Student: The target is a bacterial helix-turn-helix transcriptional regulator, possibly just one domain of it. Its sequence is MPALARPRVGPPPDPASGEAAWDDALAIPELSPRELEIARLVARGYPNKTVAAVLDLSPWTVATYLRRIYMKFGVRCRAAMVRELCRRGLER

The starting design, an 89-residue minibinder, is PSLEELAESYRMLDPAEVESAARRFRERGLRLTSEQVIRILISWGGPPDQVRAELRAAERLGMTLVEFLKALGVDIDDFIEALEEERRQ

The two are predicted to dock like this:
Amino acid sequence: MPALARPRVGPPPDPASGEAAWDDALAIPELSPRELEIARLVARGYPNKTVAAVLDLSPWTVATYLRRIYMKFGVRCRAAMVRELCRRGLER
Amino acid sequence: PSLEELAESYRMLDPAEVESAARRFRERGLRLTSEQVIRILISWGGPPDQVRAELRAAERLGMTLVEFLKALGVDIDDFIEALEEERRQ
């Protein structure tokens, strides 16, 4: 059976193909430090405009980071992103 | 702007969330136009050339404007507020 599609998440860090190649070597994409800051503020319930103001970013830039967070977590909405952040233990 | 990145965000959209957002615009009697979307996104710090390129990519993918906003990671409530504020001026 041929594969139906490429992986839809961003590429993992390259290397652990051999020795640590079981389930924990499946690359769950890590958030950058800035993405994590944004995700945490969103998880606290701050509106995106407030997140932008707190971090001295434009609302456009916050939206761009959220799009990337959603793609990295494989989630489709804000609520799912917050649940995944909590599941991973990454909220403060 | 990457057509591939927008296409991936589009594929990841939850249809129920898109419909919920679309209903919110309809309930308020708000009809989105491409000009309104461009203007507000630029006012939010979107570089004009990038905003226009993203919208052209969305048009090539057949996306509605609501789908486009969701795919960009835009907060629909914030966008509705911005649109209503513009209308009051």

Where does it sit?

Tutor: On helices and loops around the target's Lys49, Trp60, Arg67 and Arg76. All structures and binding changes here come from computer modelling, with nothing measured. The residues being changed are always the binder's, and those they touch are the target's.

Student: The first mutant has Ala57Leu in helix 4 and Leu72Arg in helix 5. Ala57 has no steady contact, and Leu72 lies against Trp60. What happens?

Tutor: Predicted binding is stronger, so this becomes the incumbent, the design to beat. Arg72 keeps Trp60 and hydrogen-bonds to Thr64, despite the like charge of Arg67 nearby. Its long chain and polar tip probably suit that spot, though Leu57, still out of contact, may contribute.

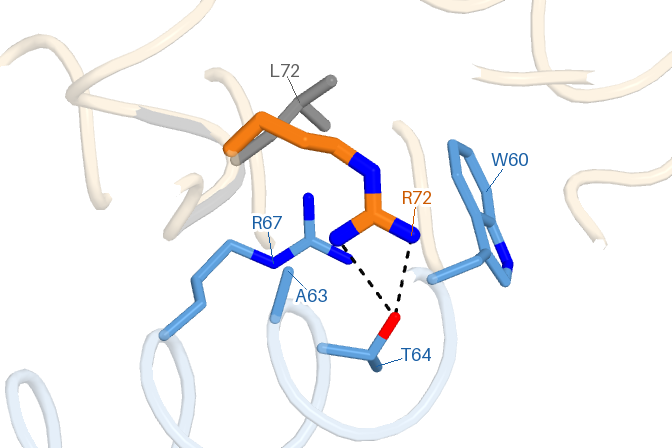
Leu72Arg by the target's Trp60, Thr64 and Arg67, with the old side chain gray, the new orange and target residues blue. Dashes in these pictures mark polar contacts in a single prediction; a bond that most other predictions lack is treated as absent in the text.

Student: What about Met12Gln in helix 1, with Leu83Ile in helix 6? Met12 touches Met71 and Gly74, and its backbone hydrogen-bonds to Arg76. Leu83 has no steady partner.

Tutor: That mutant is less likely to bind, by the model. Gln12 keeps only the backbone bond. The lost packing may matter in this setting, but Ile83 could also be responsible.

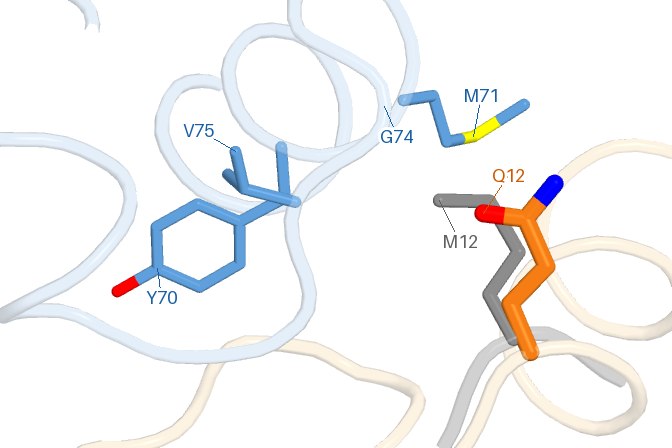
Met12Gln near the target's Tyr70, Met71, Gly74 and Val75.

Student: Take Ser2Glu, Gly45Met and Asp75Thr in loops, plus Ala71Asp in helix 5. Ser2 and Ala71 graze Arg67, Gly45 grazes Ser58 and Trp60, and Asp75 touches Asn48 and salt-bridges to Arg78.

Tutor: Predicted binding is far weaker, and no reliable pose emerges. Threonine cannot make that salt bridge, and methionine may crowd the glycine's space, but the cause is not isolated.

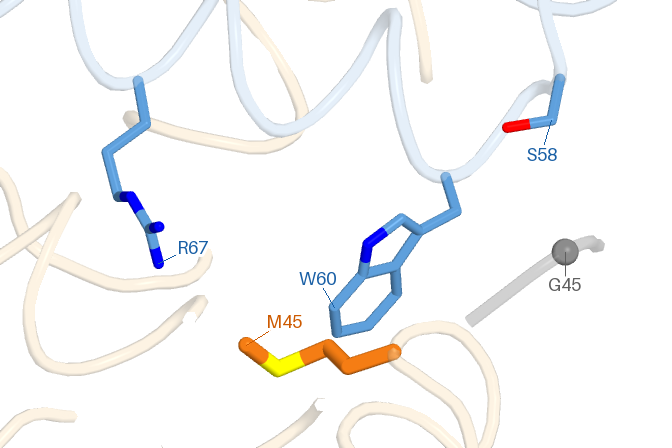
Gly45Met, laid onto the earlier pose, by the target's Ser58 and Trp60.

Student: And Leu13Ile with Asp78Glu? Loop residue Leu13 brushes Arg76, while Asp78 in helix 6 hydrogen-bonds to the backbone of Asn48 and Lys49.

Tutor: The pair is predicted to destabilize the complex. Ile13 still only brushes Arg76. Glu78 lies against Pro47, Asn48 and Lys49, but keeps only the bond to Lys49. With both gains and losses, the contacts offer no clear explanation.

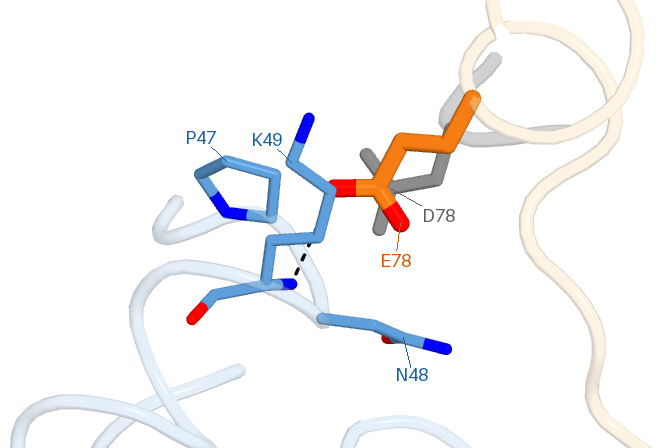
Asp78Glu beside the target's Pro47, Asn48 and Lys49.

Student: Suppose we combine Glu5Tyr, Glu54Asp and Glu81Arg, in helices 1, 4 and 6. Glu5 salt-bridges to Arg67 and Arg68, Glu54 to Arg67, and Glu81 to Lys49.

Tutor: By the model, it is much less likely to bind. Tyr5 touches Met71 and hydrogen-bonds to Thr64's backbone, but all those salt bridges vanish. The shorter Asp54 only grazes Trp60, and Arg81 has no steady partner. This basic surface probably favors acids long enough to reach it.

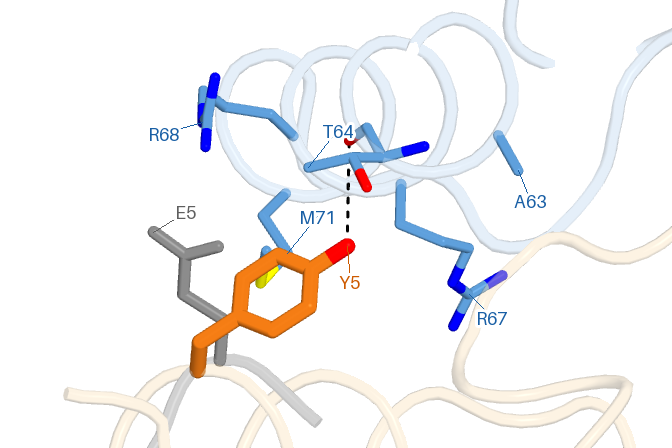
Glu5Tyr near the target's Thr64, Arg67, Arg68 and Met71.

Student: How about Ser9Trp, Glu67Gln, Asp78Glu and Ala82Asp? Ser9 in helix 1 touches Arg67, and Asp78 bonds to the Asn48 and Lys49 backbone. Glu67 in helix 5 and Ala82 in helix 6 have no steady contacts.

Tutor: Together they are predicted to stabilize the complex, giving a new incumbent. Trp9 spreads across Arg67, Tyr70, Val75 and Arg76. Glu78 adds packing and this time keeps both bonds, Asp82 salt-bridges to Lys49, and Gln67 stays clear. The broad ring and added acid plausibly outweigh several contacts that the binder's Glu5 loses.

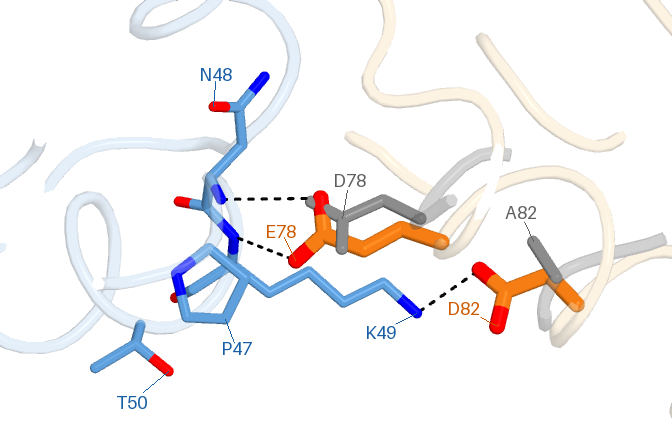
Asp78Glu and Ala82Asp by the target's Pro47, Asn48 and Lys49.

Student: What do Arg72Gly and Glu78Lys do? Arg72 engages Trp60 and Thr64, and Glu78 holds the stretch from Pro47 to Lys49.

Tutor: They make predicted binding much weaker, leaving no dependable pose. Glycine has no side chain to offer Trp60, and lysine brings a positive charge toward Lys49 while giving up the acid's hydrogen-bond acceptors. Either could be enough.

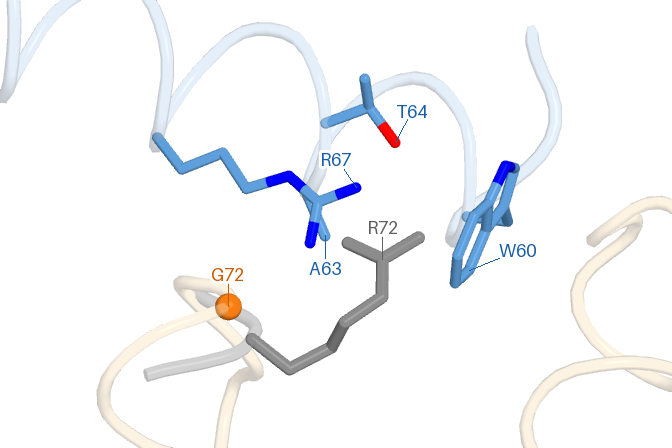
Arg72Gly near the target's Trp60, Thr64 and Arg67.

Student: Consider Glu8His in helix 1 with Gly45Phe. Glu8 only skims Met71, and Gly45 skims Ser58 and Trp60.

Tutor: This mutant is far less likely to bind, by the model, and cannot be placed with confidence. Both bulky replacements for Gly45 accompany that result, suggesting the loop needs glycine's small size or flexibility, though neither comes alone.

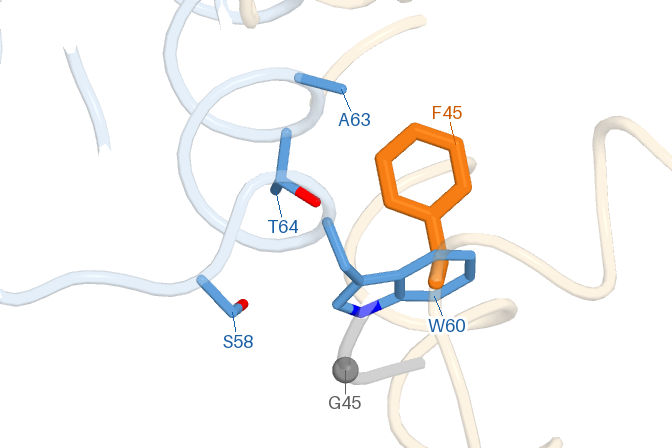
Gly45Phe, laid onto the earlier pose, by the target's Ser58, Trp60 and Thr64.

Student: Next come Ala7Glu in helix 1, Arg31Pro and Thr64Ser in binder loops, and Ile80Val in helix 6. None of the old residues steadily touches the target.

Tutor: The set is predicted to destabilize the complex greatly. The new residues make no steady contacts either, but the pose shifts and the binder's Glu5 loses its salt bridge to Arg68. The binder's own shape may be disturbed, though the contacts cannot say how.

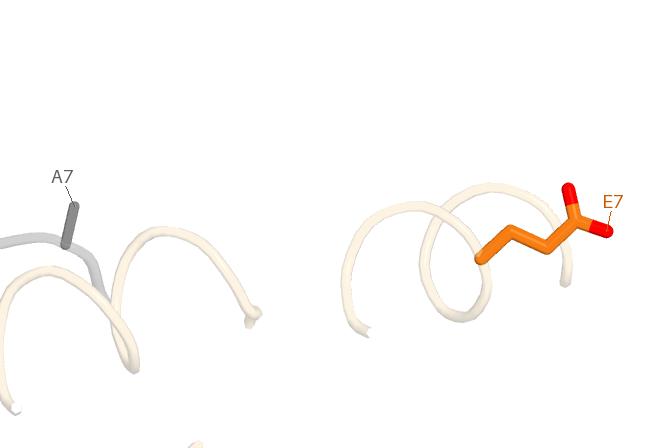
Ala7Glu, with the old binder laid onto the new pose and no target residue close enough to draw.

Student: And Glu54Lys with Glu78Tyr? Glu54 now rests on Trp60, and Glu78 still bonds to the Asn48 and Lys49 backbone.

Tutor: Predicted binding is far weaker, with no trustworthy pose. Lys54 may be repelled by Arg67, and tyrosine is probably a poor substitute for an acid facing backbone amides.

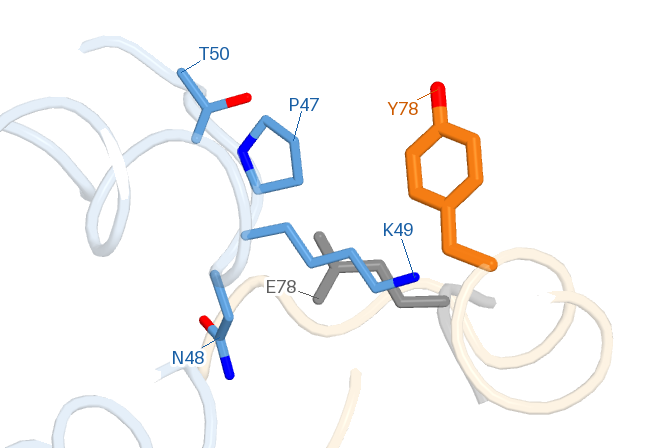
Glu78Tyr, laid onto the earlier pose, by the target's Pro47, Asn48 and Lys49.

Student: What if Met12Gln and Leu13Ile join Lys70Val in helix 5? Met12 now has only its backbone bond to Arg76, Leu13 brushes that arginine, and Lys70 has no steady contact.

Tutor: The mutant is more likely to bind, by the model, and takes over as incumbent. Gln12 and Ile13 both nestle against Arg76, Val70 meets Cys77, and the binder's Glu54 regains its salt bridge to Arg67. The first two changes appeared in weaker mutants, so context seems to matter: here Met12 has no packing left to lose.

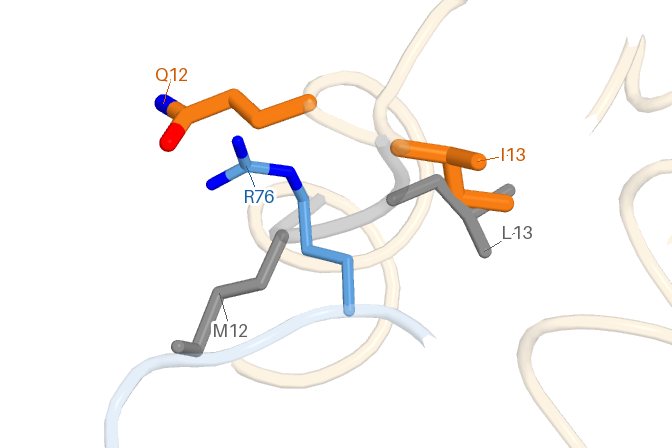
Met12Gln and Leu13Ile by the target's Arg76, with the old binder laid onto the new pose.

Student: Then Trp9Asp and Glu54Thr? Trp9 covers Tyr70, Met71 and Arg76 and hydrogen-bonds to Val75's backbone. Glu54 touches Trp60 and pairs with Arg67.

Tutor: These are predicted to destabilize the complex severely. Asp9 gains a salt bridge to Arg76 but gives up the ring's packing, and Thr54 has no steady contact. One new charge pair apparently cannot repay those losses.

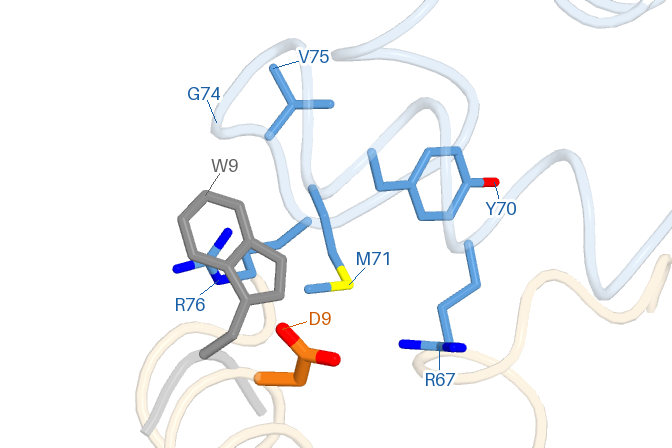
Trp9Asp near the target's Tyr70, Met71, Val75 and Arg76.

Student: How do Gln50Tyr in helix 4 and Arg72Tyr fare? Both old residues lie against Trp60, and Arg72 also touches Arg67 and hydrogen-bonds to Thr64.

Tutor: Predicted binding is weaker. Tyr50 hardly reaches Trp60, while Tyr72 keeps Trp60 and Arg67 but loses Thr64. Removing the like charge evidently is not enough, and flexible polar chains may fit here better than rings.

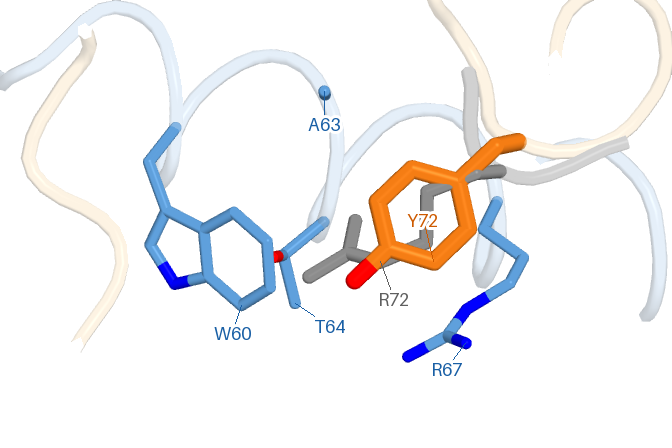
Arg72Tyr by the target's Trp60, Thr64 and Arg67.

Student: Take Glu17Lys in helix 2, Glu54Ile and Ala71Asp. Glu17 touches Cys77, Glu54 engages Trp60 and Arg67, and Ala71 grazes Arg67, Tyr70 and Arg76.

Tutor: By the model, that mutant is much less likely to bind. Asp71 touches Pro11 and salt-bridges to Arg76, and Ile54 meets Asp14 and Trp60. However, the bridge to Arg67 is gone and Lys17 sits near the target's Arg83, so the charges probably match less well overall.

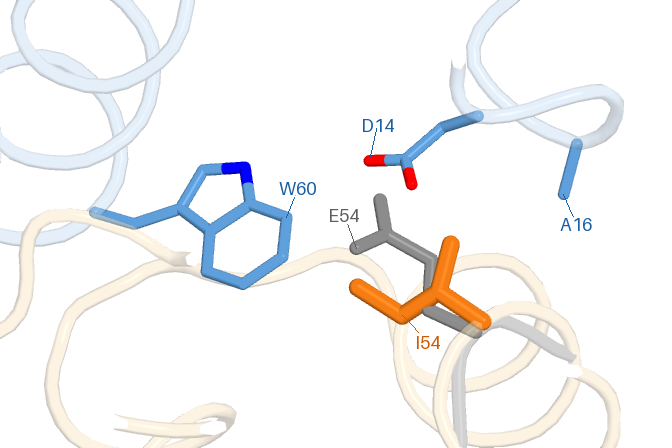
Glu54Ile by the target's Asp14, Ala16 and Trp60, with the old binder laid onto the new pose.

Student: What about Glu54Lys with Ala71Asp, starting from those same contacts?

Tutor: Predicted binding is far weaker, and no convincing pose appears. Lysine would turn the attraction to Arg67 into repulsion. Asp71 may hurt too, since every mutant carrying it fares poorly.

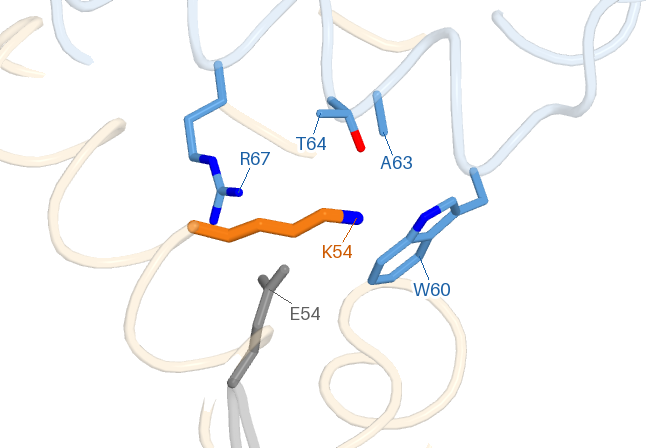
Glu54Lys, laid onto the earlier pose, near the target's Trp60 and Arg67.

Student: And Trp9Leu, Gln50Glu and Val74Ile? Trp9 spans Tyr70, Met71, Val75 and Arg76, Gln50 touches Trp60, and loop residue Val74 skims Asn48 and Ala63.

Tutor: They are predicted to destabilize the complex substantially. Glu50 and Ile74 keep their predecessors' contacts, but Leu9 reaches only Met71, and the binder's Asp75 loses a hydrogen bond to Asn48. Being hydrophobic seems insufficient at position 9, where tryptophan offers breadth and a hydrogen-bond donor.

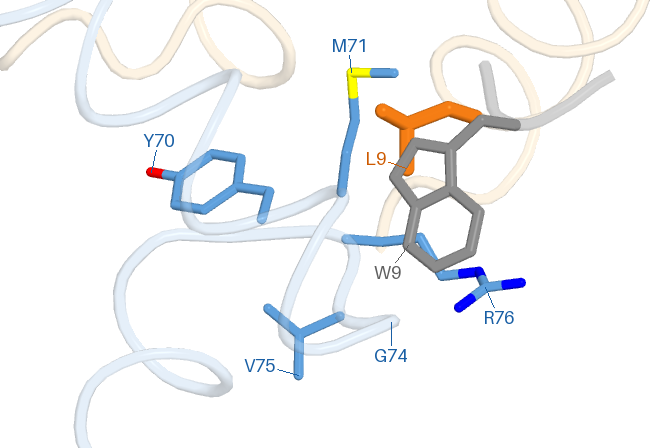
Trp9Leu near the target's Tyr70, Met71, Val75 and Arg76.

Student: What of Met63Ala in a loop and Phe79Met in helix 6? Neither old residue has a steady target contact.

Tutor: Predicted binding is stronger, and this becomes the incumbent. Neither new residue has a steady contact either. The binder's Trp44 gains packing on Trp60, while its Pro1 and Leu6 leave Met71. The effect is presumably indirect, and the contacts do not explain it.

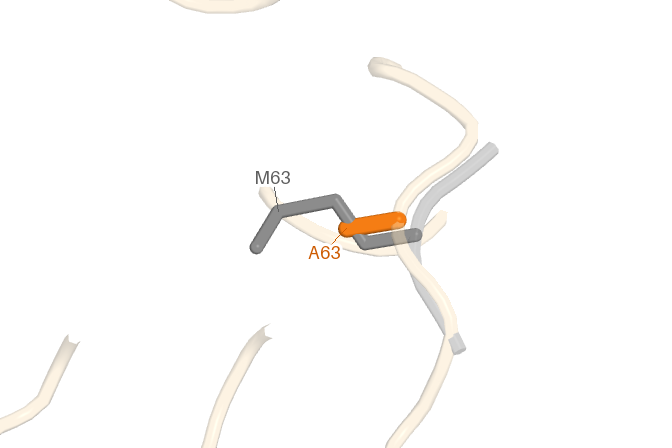
Met63Ala, with the old binder laid onto the new pose and no target residue close enough to draw.

Student: Which design is best overall?

Tutor: That last one. Its modelled interface is confident, and its predicted binding is far stronger than the starting design's. Its sequence is PSLEELAEWYRQIDPAEVESAARRFRERGLRLTSEQVIRILISWGGPPDQVRAELRLAERLGATLVQFLVARGVDIDEMIEDLEEERRQ

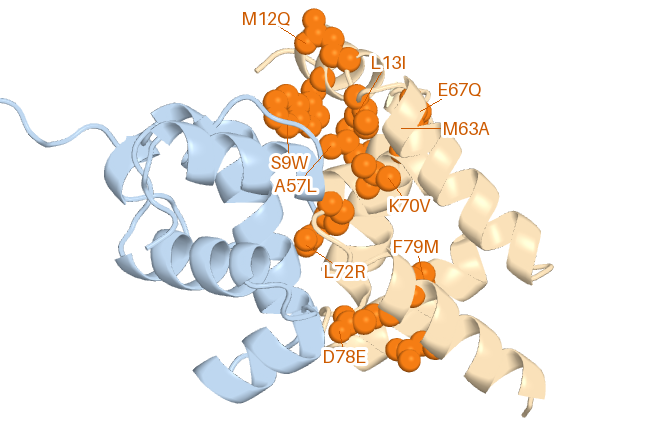
The final complex, with the target pale blue, the binder pale orange and side chains that differ from the start as orange spheres.

Student: So what does this target want from a binder?

Tutor: The predictions favor surrounding the target's Trp60 with the binder's Leu41, Trp44, Pro47, Gln50, Val51 and Arg72, whose polar tip also bonds to Thr64. They favor a broad aromatic at binder position 9, against Trp22, Tyr70, Met71, Val75 and Arg76, supported by Gln12 and Ile13 on Arg76 and Val70 on Cys77.

They also favor well-placed binder acids: Glu54 for Arg67, Asp75 for Arg78, Asp82 for Lys49, and Glu78 for the Asn48 and Lys49 backbone. They disfavor replacing Glu54, shrinking Trp9, adding bulk at Gly45, putting aspartate at 71, or placing lysine or tyrosine at 78. Because every change comes with others, these are patterns rather than isolated effects.